Designing a minibinder against a bacterial phosphoesterase

A lone histidine sits in a loop of the surface we want to cover, a site it shares with several leucines, a scattering of aspartates and two arginines carried on helices. Our target is a bacterial phosphoesterase, and our binder is a helical miniprotein of 91 residues.

Here is the target: MLLGVFSDVHDNLDKLRKLLDLYQQRGISTLIFCGDFCSPVPARIMGASGLEIHCVFGNGDGDRFTMLQLAHEGFSNLQLHGEYAELEFAGAKIAVTHYPFYGKALARTGDYQAVFCGHTHQLHEERIGECLWLNPGDVLGLQGRSTCAIYDTETNQAEILEL

And here is the starting design: QESIEVYALKLKIAVKKGDIKKALEVIEKFAKDYPGYAIAYLYDLVDFKIISKEEGLKEVKKLGKILKKSPKYSKKIEIQLKSAYNSIKEL

This is the structural model for those sequences.
Amino acid sequence: MLLGVFSDVHDNLDKLRKLLDLYQQRGISTLIFCGDFCSPVPARIMGASGLEIHCVFGNGDGDRFTMLQLAHEGFSNLQLHGEYAELEFAGAKIAVTHYPFYGKALARTGDYQAVFCGHTHQLHEERIGECLWLNPGDVLGLQGRSTCAIYDTETNQAEILEL
Amino acid sequence: QESIEVYALKLKIAVKKGDIKKALEVIEKFAKDYPGYAIAYLYDLVDFKIISKEEGLKEVKKLGKILKKSPKYSKKIEIQLKSAYNSIKEL
């Protein structure tokens, strides 16, 4: 099963739209978002895409109540999990947290096939035992490079895409 | 300093009353404290047709001039301004 993995949008709306179009063109309908929308505007755009998007919150997400209302009242495809998520897709156990310190600890438990994080605005890929610990980089493109990922639950590998 | 929620509420009230001048005044105050939120909400005013595309593009440039003079101006704000301008153009 292929999953989209992205993080740290920070209201970069044109890159977010490019990201959603790219996943749709690749036939990827299930996405994982590692936090930092940051305003409710990216959440509305994500919800309006119709894609199934599993989200956690990051440190920049200052209006979480409005985002929860958007998901509850209008966008059932936008699943807001709070500070972290434990997910399962095609038998692959996945943990998601915005924060690398917590992500590394989760990866070290041996309980997850993959752990996704964000926050640093830096692409990072590391194996901790059998677990893939991945930061897909940032959609914002703080250092000049906007990225996202496609994760394959069967191979436990990620492809990095430039936006 | 007001919270993000209070700024967002003031904006919503001004829009609901049809007071566009007040809505834009709120955006400018919002931008001084939370520039990314203000830039994103300015995009929303155009997307929801509260203001025209032409007015939205003008207001993004105006906000950019204000923010570029701020000691808080950053690469992140620069990216957000460019993104909002491009996104409004495509509406």

Every structure and every change in binding we discuss is a computer prediction, and none is an experimental observation. Each round makes substitutions in the binder and is compared with the parent sequence, meaning the best design up to that point.

Round 1. We begin with serine in place of Ile79, a residue of the binder's helix 5 that rests against target Leu140. With serine there, predicted binding falls sharply, and the model can no longer place the binder reliably. A small polar side chain is probably a poor cover for a greasy leucine. We keep the starting design.

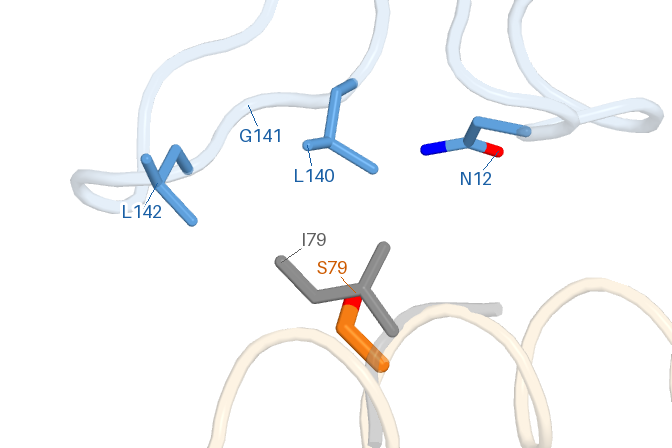
Serine in place of Ile79, overlaid on the parent's pose, with the old side chain gray, the new one orange, and target residues including Leu140 and Leu142 blue. The close-ups each come from a single predicted structure, whose polar contacts are dashed; the text counts only contacts that most of the models share.

Round 2. Helix 3 takes isoleucine in place of Tyr43 and tyrosine in place of Asp47, while helix 5 takes histidine in place of Gln80 and aspartate in place of Ser87. Tyr43 touches target Leu13 and Val41 and hydrogen-bonds to Arg17, and Asp47 forms a salt bridge with target Arg44. Gln80 and Ser87 bond to the target backbone at His10 and Asp14, respectively. This variant shows greatly reduced binding in the model, with no dependable pose. Too many polar links may be disturbed at once, though we cannot single one out.

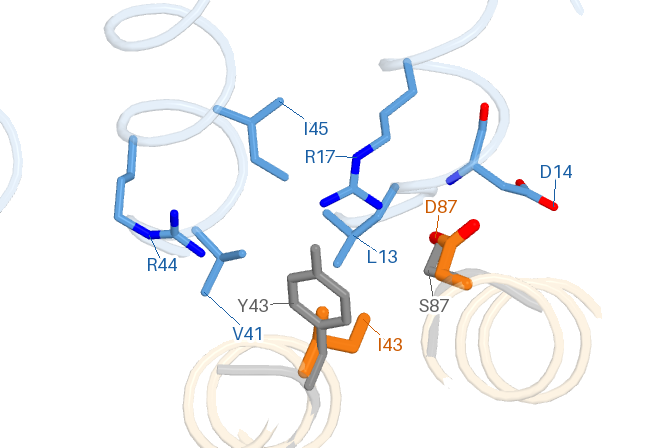
Isoleucine in place of Tyr43 and aspartate in place of Ser87, overlaid on the parent's pose near target Leu13, Asp14 and Arg17.

Round 3. Now take histidine in place of Glu5, serine in place of Ile79, histidine in place of Gln80 and tryptophan in place of Ser87. Glu5, on helix 1, lies near the like charge of target Asp63, and the others tie helix 5 to the target's Leu140 and backbone. Once these are in the sequence, expected affinity is much lower, and the binder's position is uncertain. Serine at 79 is damaging by itself, so we learn little about its companions.

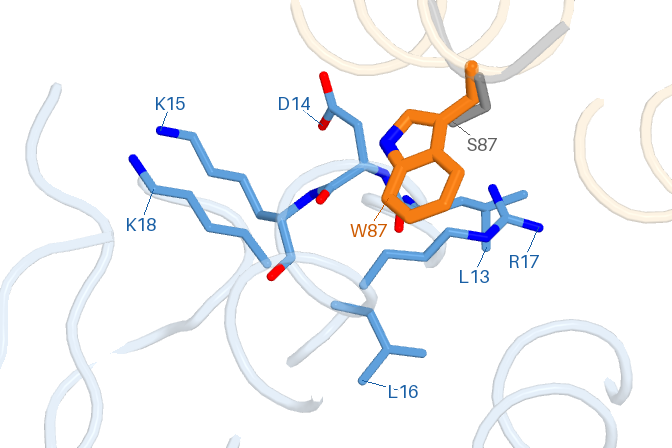
Tryptophan in place of Ser87, overlaid on the parent's pose near target Asp14, Arg17 and Lys18.

Round 4. Consider proline in place of Ile4, which leans from helix 1 onto target Gly62. This substitution is a predicted loss for binding. Proline makes no lasting contact, binder Glu5 settles against target Asp63, and binder Tyr37 moves a hydrogen bond from the backbone of target Gly60 to that of Asp63. The missing isoleucine contact may be the cost, and the parent sequence stands.

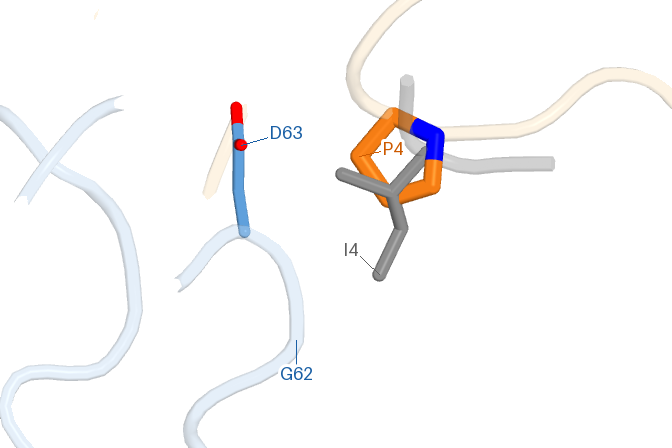
Proline in place of Ile4, beside target Gly62 and Asp63.

Round 5. Here we have tryptophan in place of Tyr37, tyrosine in place of Phe48 and glycine in place of Lys76. On helix 3, Tyr37 lies across target Cys38, Ser39 and Pro40 and bonds to the backbone of Cys38, Gly60 and Gly62, while Phe48 touches target Arg44. Lys76, on helix 5, bonds to target His10 and touches Leu140. With these three in place, computed binding drops steeply, and no trustworthy complex emerges. Losing the Tyr37 hydroxyl is a plausible cause, but so is putting flexible glycine into a helix.

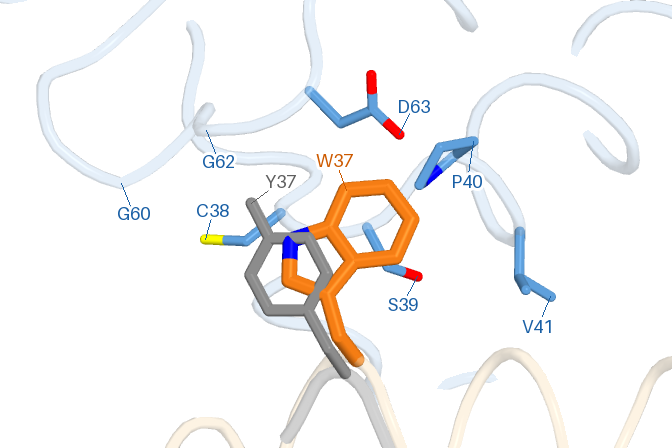
Tryptophan in place of Tyr37, overlaid on the parent's pose among target Cys38, Pro40, Gly60 and Gly62.

Round 6. Next come lysine in place of Ala8, threonine in place of Lys76 and phenylalanine in place of Ile79. Ala8, on helix 1, only grazes target Asp63, while the other two cover target His10 and Leu140. The variant shows far weaker predicted binding and cannot be placed with confidence. Phenylalanine keeps position 79 hydrophobic, so shape may matter there, although either other substitution could be responsible.

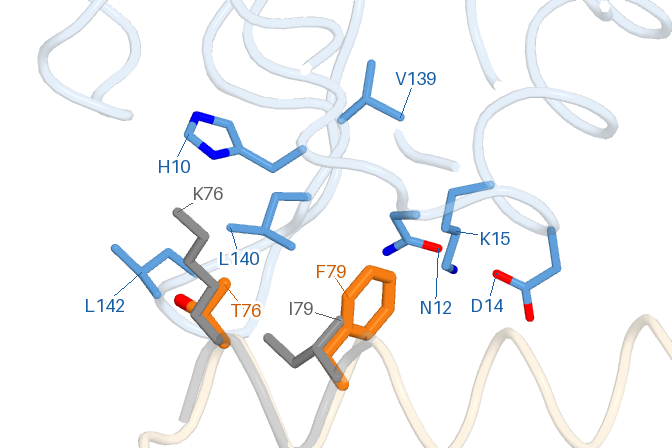
Phenylalanine in place of Ile79 and threonine in place of Lys76, overlaid on the parent's pose near target His10, Leu140 and Leu142.

Round 7. What about glutamine in place of Asp47, the helix 3 residue paired with target Arg44? Once glutamine is in the sequence, modelled affinity is far lower, and we have no reliable pose to inspect. An amide can hydrogen-bond but cannot form a salt bridge, which suggests that the negative charge matters here. The starting design is still our parent sequence.

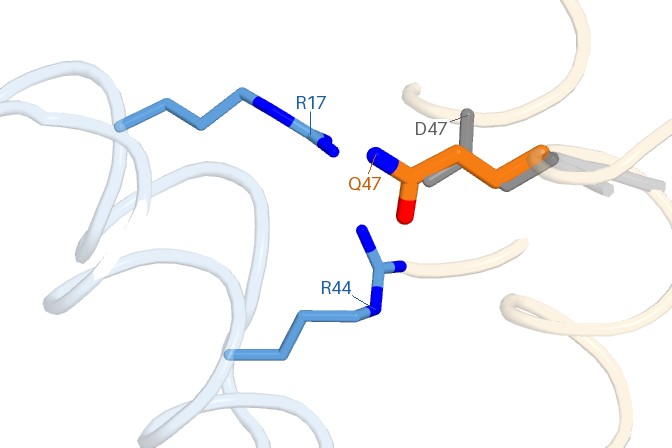
Glutamine in place of Asp47, overlaid on the parent's pose with target Arg17 and Arg44.

Round 8. This round combines proline in place of Ile4, leucine in place of Lys75 and glutamate in place of Lys76. Ile4 touches target Gly62; on helix 5, Lys75 just brushes target Leu142, and Lys76 meets target His10 and Leu140. The combination is a predicted gain for binding and becomes the parent sequence. Leu75 now rests on target Leu142, and Glu76 keeps the contacts lysine had, including the hydrogen bond. Proline repeats the rearrangement of round 4, where it loses on its own, so the benefit probably comes from helix 5.

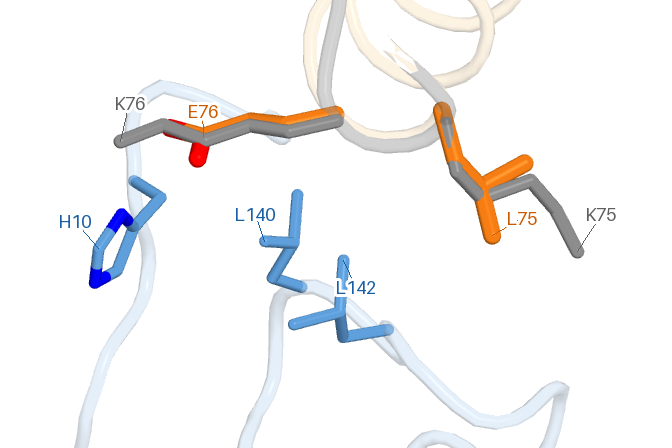
Glutamate in place of Lys76 and leucine in place of Lys75, with target His10, Leu140 and Leu142.

Round 9. We turn to tryptophan in place of Tyr37, phenylalanine in place of Tyr41 and valine in place of Ile79. In this parent, Tyr37 bonds to the backbone of target Gly62 and Asp63, its helix 3 neighbour Tyr41 covers target Pro40 and Val41, and Ile79 meets target Leu140. With these in place, predicted binding falls a long way. Trp37 still lies against the target but makes neither backbone bond, and Phe41 loses target Pro40. Val79 keeps its contact, while binder Glu76 no longer nestles against target His10. The lost hydrogen bonds are a likely contributor, though nothing isolates them.

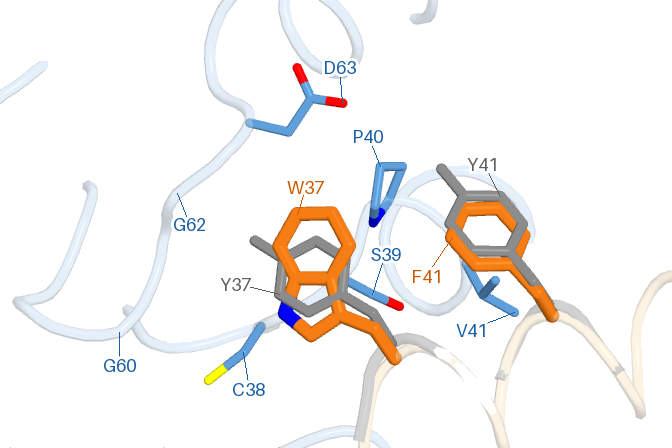
Tryptophan in place of Tyr37 and phenylalanine in place of Tyr41, near target Pro40, Val41, Gly62 and Asp63.

Round 10. Now we have tyrosine in place of Ala40, glutamate in place of Asp44, lysine in place of Leu75 and arginine in place of Glu76. On helix 3, Ala40 fits against target Asp11 and Val41, and Asp44 touches target Val41 and pairs with Arg44. The helix 5 pair covers target Leu142, His10 and Leu140. This variant shows severely reduced computed binding, without a dependable pose. Tyrosine may be too large for alanine's space, or the charge reversal at 76 may be unwelcome.

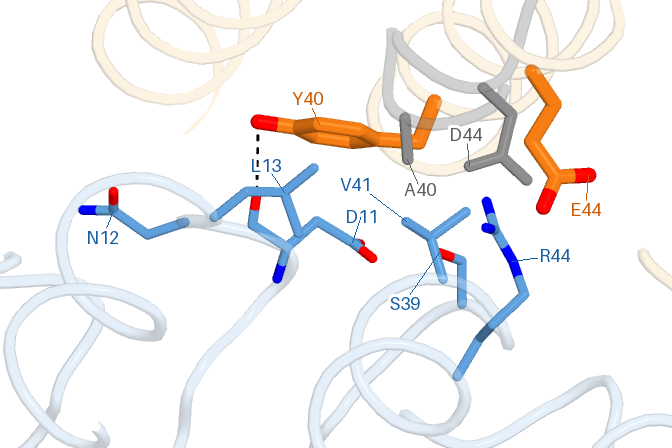
Tyrosine in place of Ala40 and glutamate in place of Asp44, near target Asp11, Val41 and Arg44.

Round 11. Helix 5 receives glutamine in place of Glu76, tryptophan in place of Ile79 and leucine in place of Ser87. Between them, the old residues hold target His10, Leu140 and the backbone of Asp14. Once these substitutions are in, expected affinity is much lower, and the model finds no convincing arrangement. Crowding by tryptophan, the lost charge and the lost serine hydroxyl are all candidates.

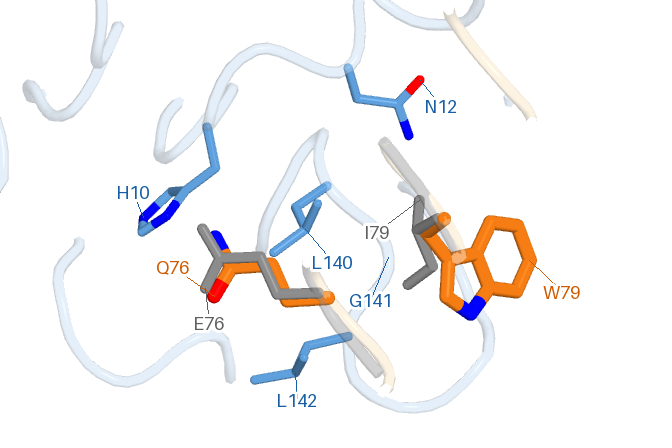
Tryptophan in place of Ile79 and glutamine in place of Glu76, overlaid on the parent's pose near target His10 and Leu140.

Round 12. Take lysine in place of Leu75, restoring the original residue where leucine rests on target Leu142. The substitution is roughly binding-neutral in the model, so the parent sequence keeps leucine. Lysine lies against Leu142 too, presumably through the hydrocarbon stretch of its side chain. By elimination, this points to Glu76 as the likely source of the gain in round 8, perhaps because a carboxylate suits the target histidine better than an amine does.

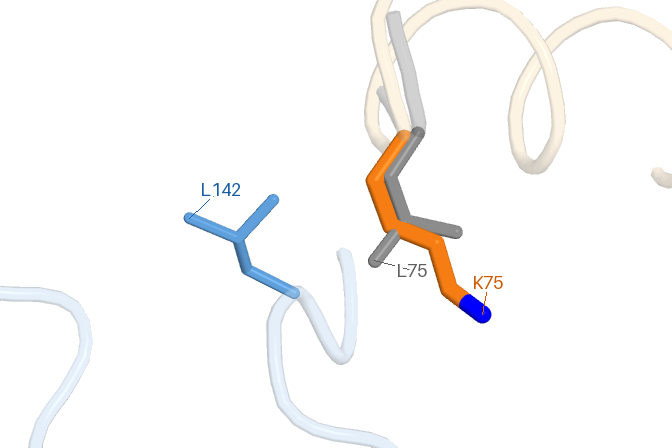
Lysine in place of Leu75, beside target Leu142.

Round 13. Back on helix 3, we try glutamine in place of Tyr43, which in this parent lies against target Leu13. With glutamine in place, predicted binding falls heavily, and the pose becomes uncertain. A slim polar side chain probably cannot replace the broad surface that an aromatic ring offers a leucine.

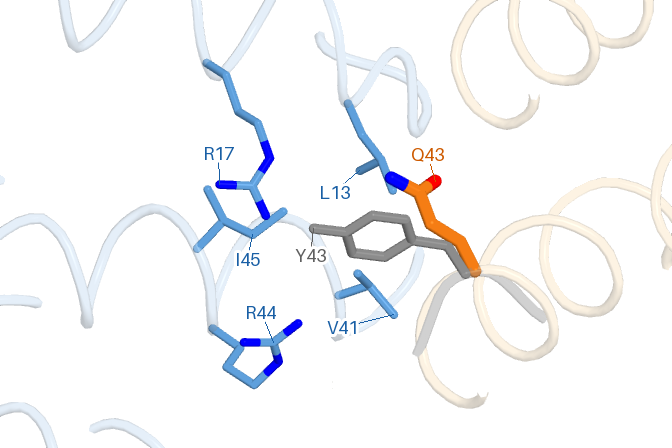
Glutamine in place of Tyr43, overlaid on the parent's pose near target Leu13, Arg17 and Val41.

Round 14. Next is glycine in place of Ala8, a helix 1 residue with no persistent target contact in this parent. The glycine variant shows improved predicted binding and becomes the parent sequence. Glycine makes no steady contact either, but binder Tyr37 shifts a backbone hydrogen bond from target Asp63 back to Gly60. A small repositioning may be involved, though contacts at position 8 do not explain the gain.

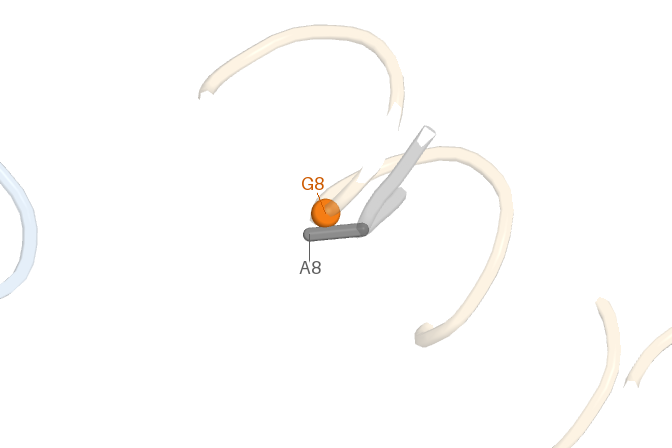
Glycine in place of Ala8, with no target residue near enough to be drawn.

Round 15. Consider tyrosine in place of Gly36, threonine in place of Asp47, methionine in place of Leu75 and threonine in place of Asn86. On helix 3, Gly36 skims target Asp11 and Asp47 pairs with target Arg44; on helix 5, Leu75 meets target Leu142 and Asn86 hardly reaches target Asp14. Once all four are in, computed affinity is far lower, with no reliable placement. Removing the charge at 47 echoes round 7, and a ring at 36 may add crowding.

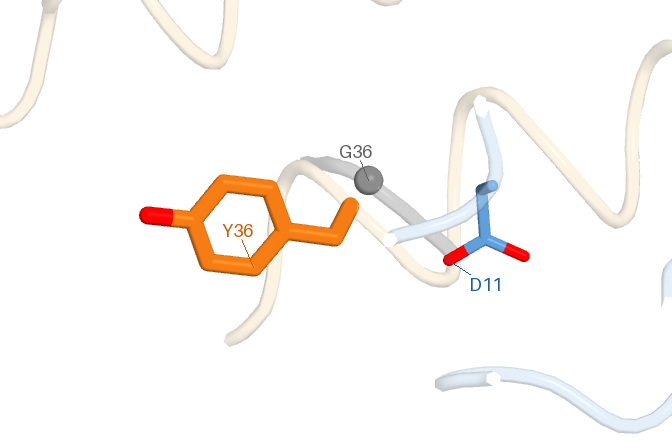
Tyrosine in place of Gly36, beside target Asp11.

Round 16. Here come glycine in place of Ala38, glutamate in place of Asp44, lysine in place of Leu75 and lysine in place of Asn86. Ala38, on helix 3, has no regular target partner. Asp44 meets target Val41 and Arg44, Leu75 touches target Leu142, and Asn86 grazes target Asp14. The set is a predicted gain for binding, and all four enter the parent sequence. Glu44 keeps aspartate's contacts, salt bridge included, and also lies along target Arg44. Lys86 rests on target Asp14, although binder Glu90 now approaches that like charge. Lys75 holds target Leu142, and Gly38 still has no partner. Longer reach at 44 and 86 may help, but we cannot divide the credit.

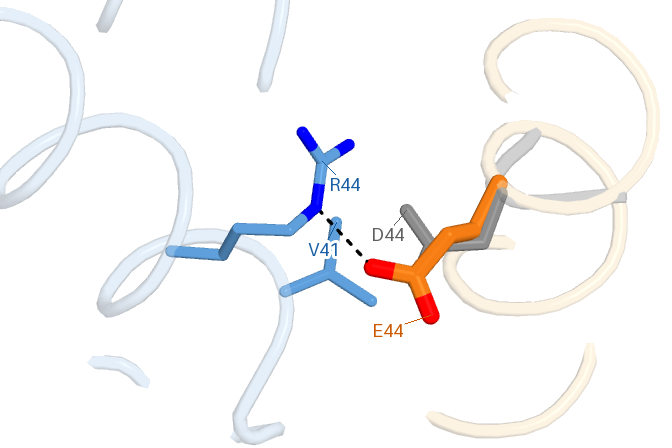
Glutamate in place of Asp44, with target Val41 and Arg44.

Round 17. Now try arginine in place of Lys86, which leans on target Asp14. With arginine in place, modelled binding stays about level, and lysine remains. Arginine forms a salt bridge with Asp14, binder Ser83 gains a hydrogen bond to it, and binder Glu90 is no longer close to it. These attractive contacts do not explain the flat result; perhaps the cost of shedding water offsets them.

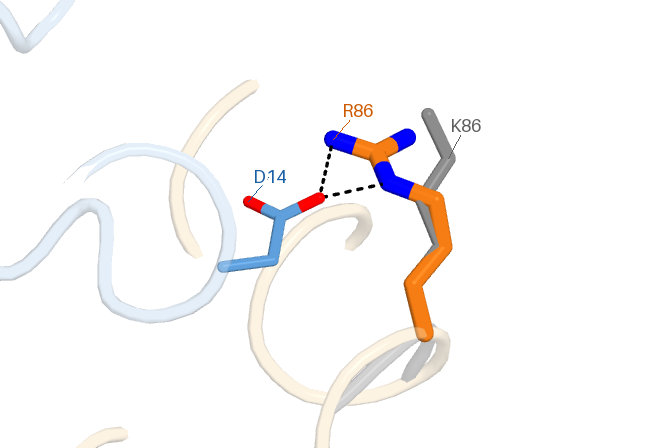
Arginine in place of Lys86, beside target Asp14.

Round 18. We look at glutamate in place of Asp47, the salt-bridge partner of target Arg44. This variant shows essentially unchanged predicted binding, so aspartate stays. Glutamate preserves the bridge, while binder Glu44 loses its contact with target Val41. Set beside the similarly sized glutamine of round 7, this suggests that charge matters more than length at position 47.

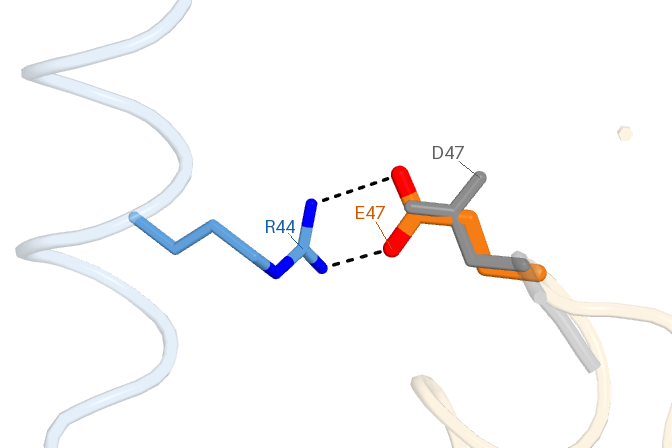
Glutamate in place of Asp47, beside target Arg44.

The best design overall is the one from round 16: QESPEVYGLKLKIAVKKGDIKKALEVIEKFAKDYPGYGIAYLYELVDFKIISKEEGLKEVKKLGKILKKSPKYSKEIEIQLKSAYKSIKEL

It differs from the start by Pro4, Gly8, Gly38, Glu44, Glu76 and Lys86. Its predicted binding is far better than that of the starting design, and its interface is modelled with confidence.

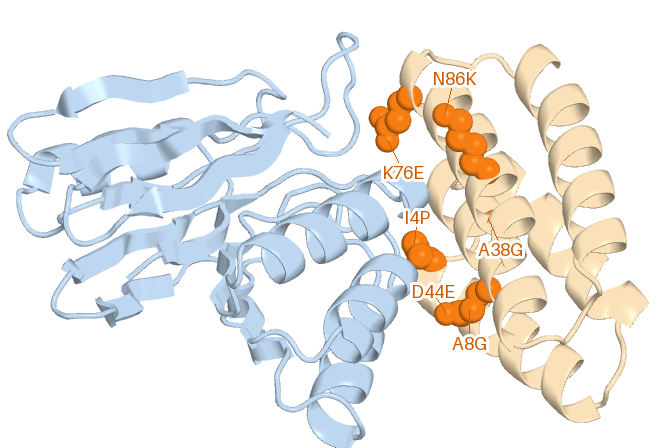
The whole final complex, with the target pale blue, the binder pale orange and the side chains that differ from the start as orange spheres.

So what does this target want? The predictions favor an interface carried by binder helices 3 and 5. On helix 3, they favor an acid of either length at 47 facing target Arg44, and an aromatic ring at 43 against target Leu13. Grouped substitutions suggest, less firmly, keeping Tyr37 for its bonds to the target backbone, a small residue at 40, tyrosine at 41 and glutamate at 44.

On helix 5, the predictions favor isoleucine at 79 against target Leu140 and, by inference, glutamate at 76 beside target His10, with Gln80, Ser83 and Ser87 supplying hydrogen bonds to the target backbone. Position 75 accepts leucine or lysine, and position 86 lysine or arginine. What the predictions most clearly steer us away from is neutralizing position 47 or trading the packing side chains at 43 and 79 for smaller polar ones. More tentatively, they also discourage adding bulky rings at 36, 40 and 79.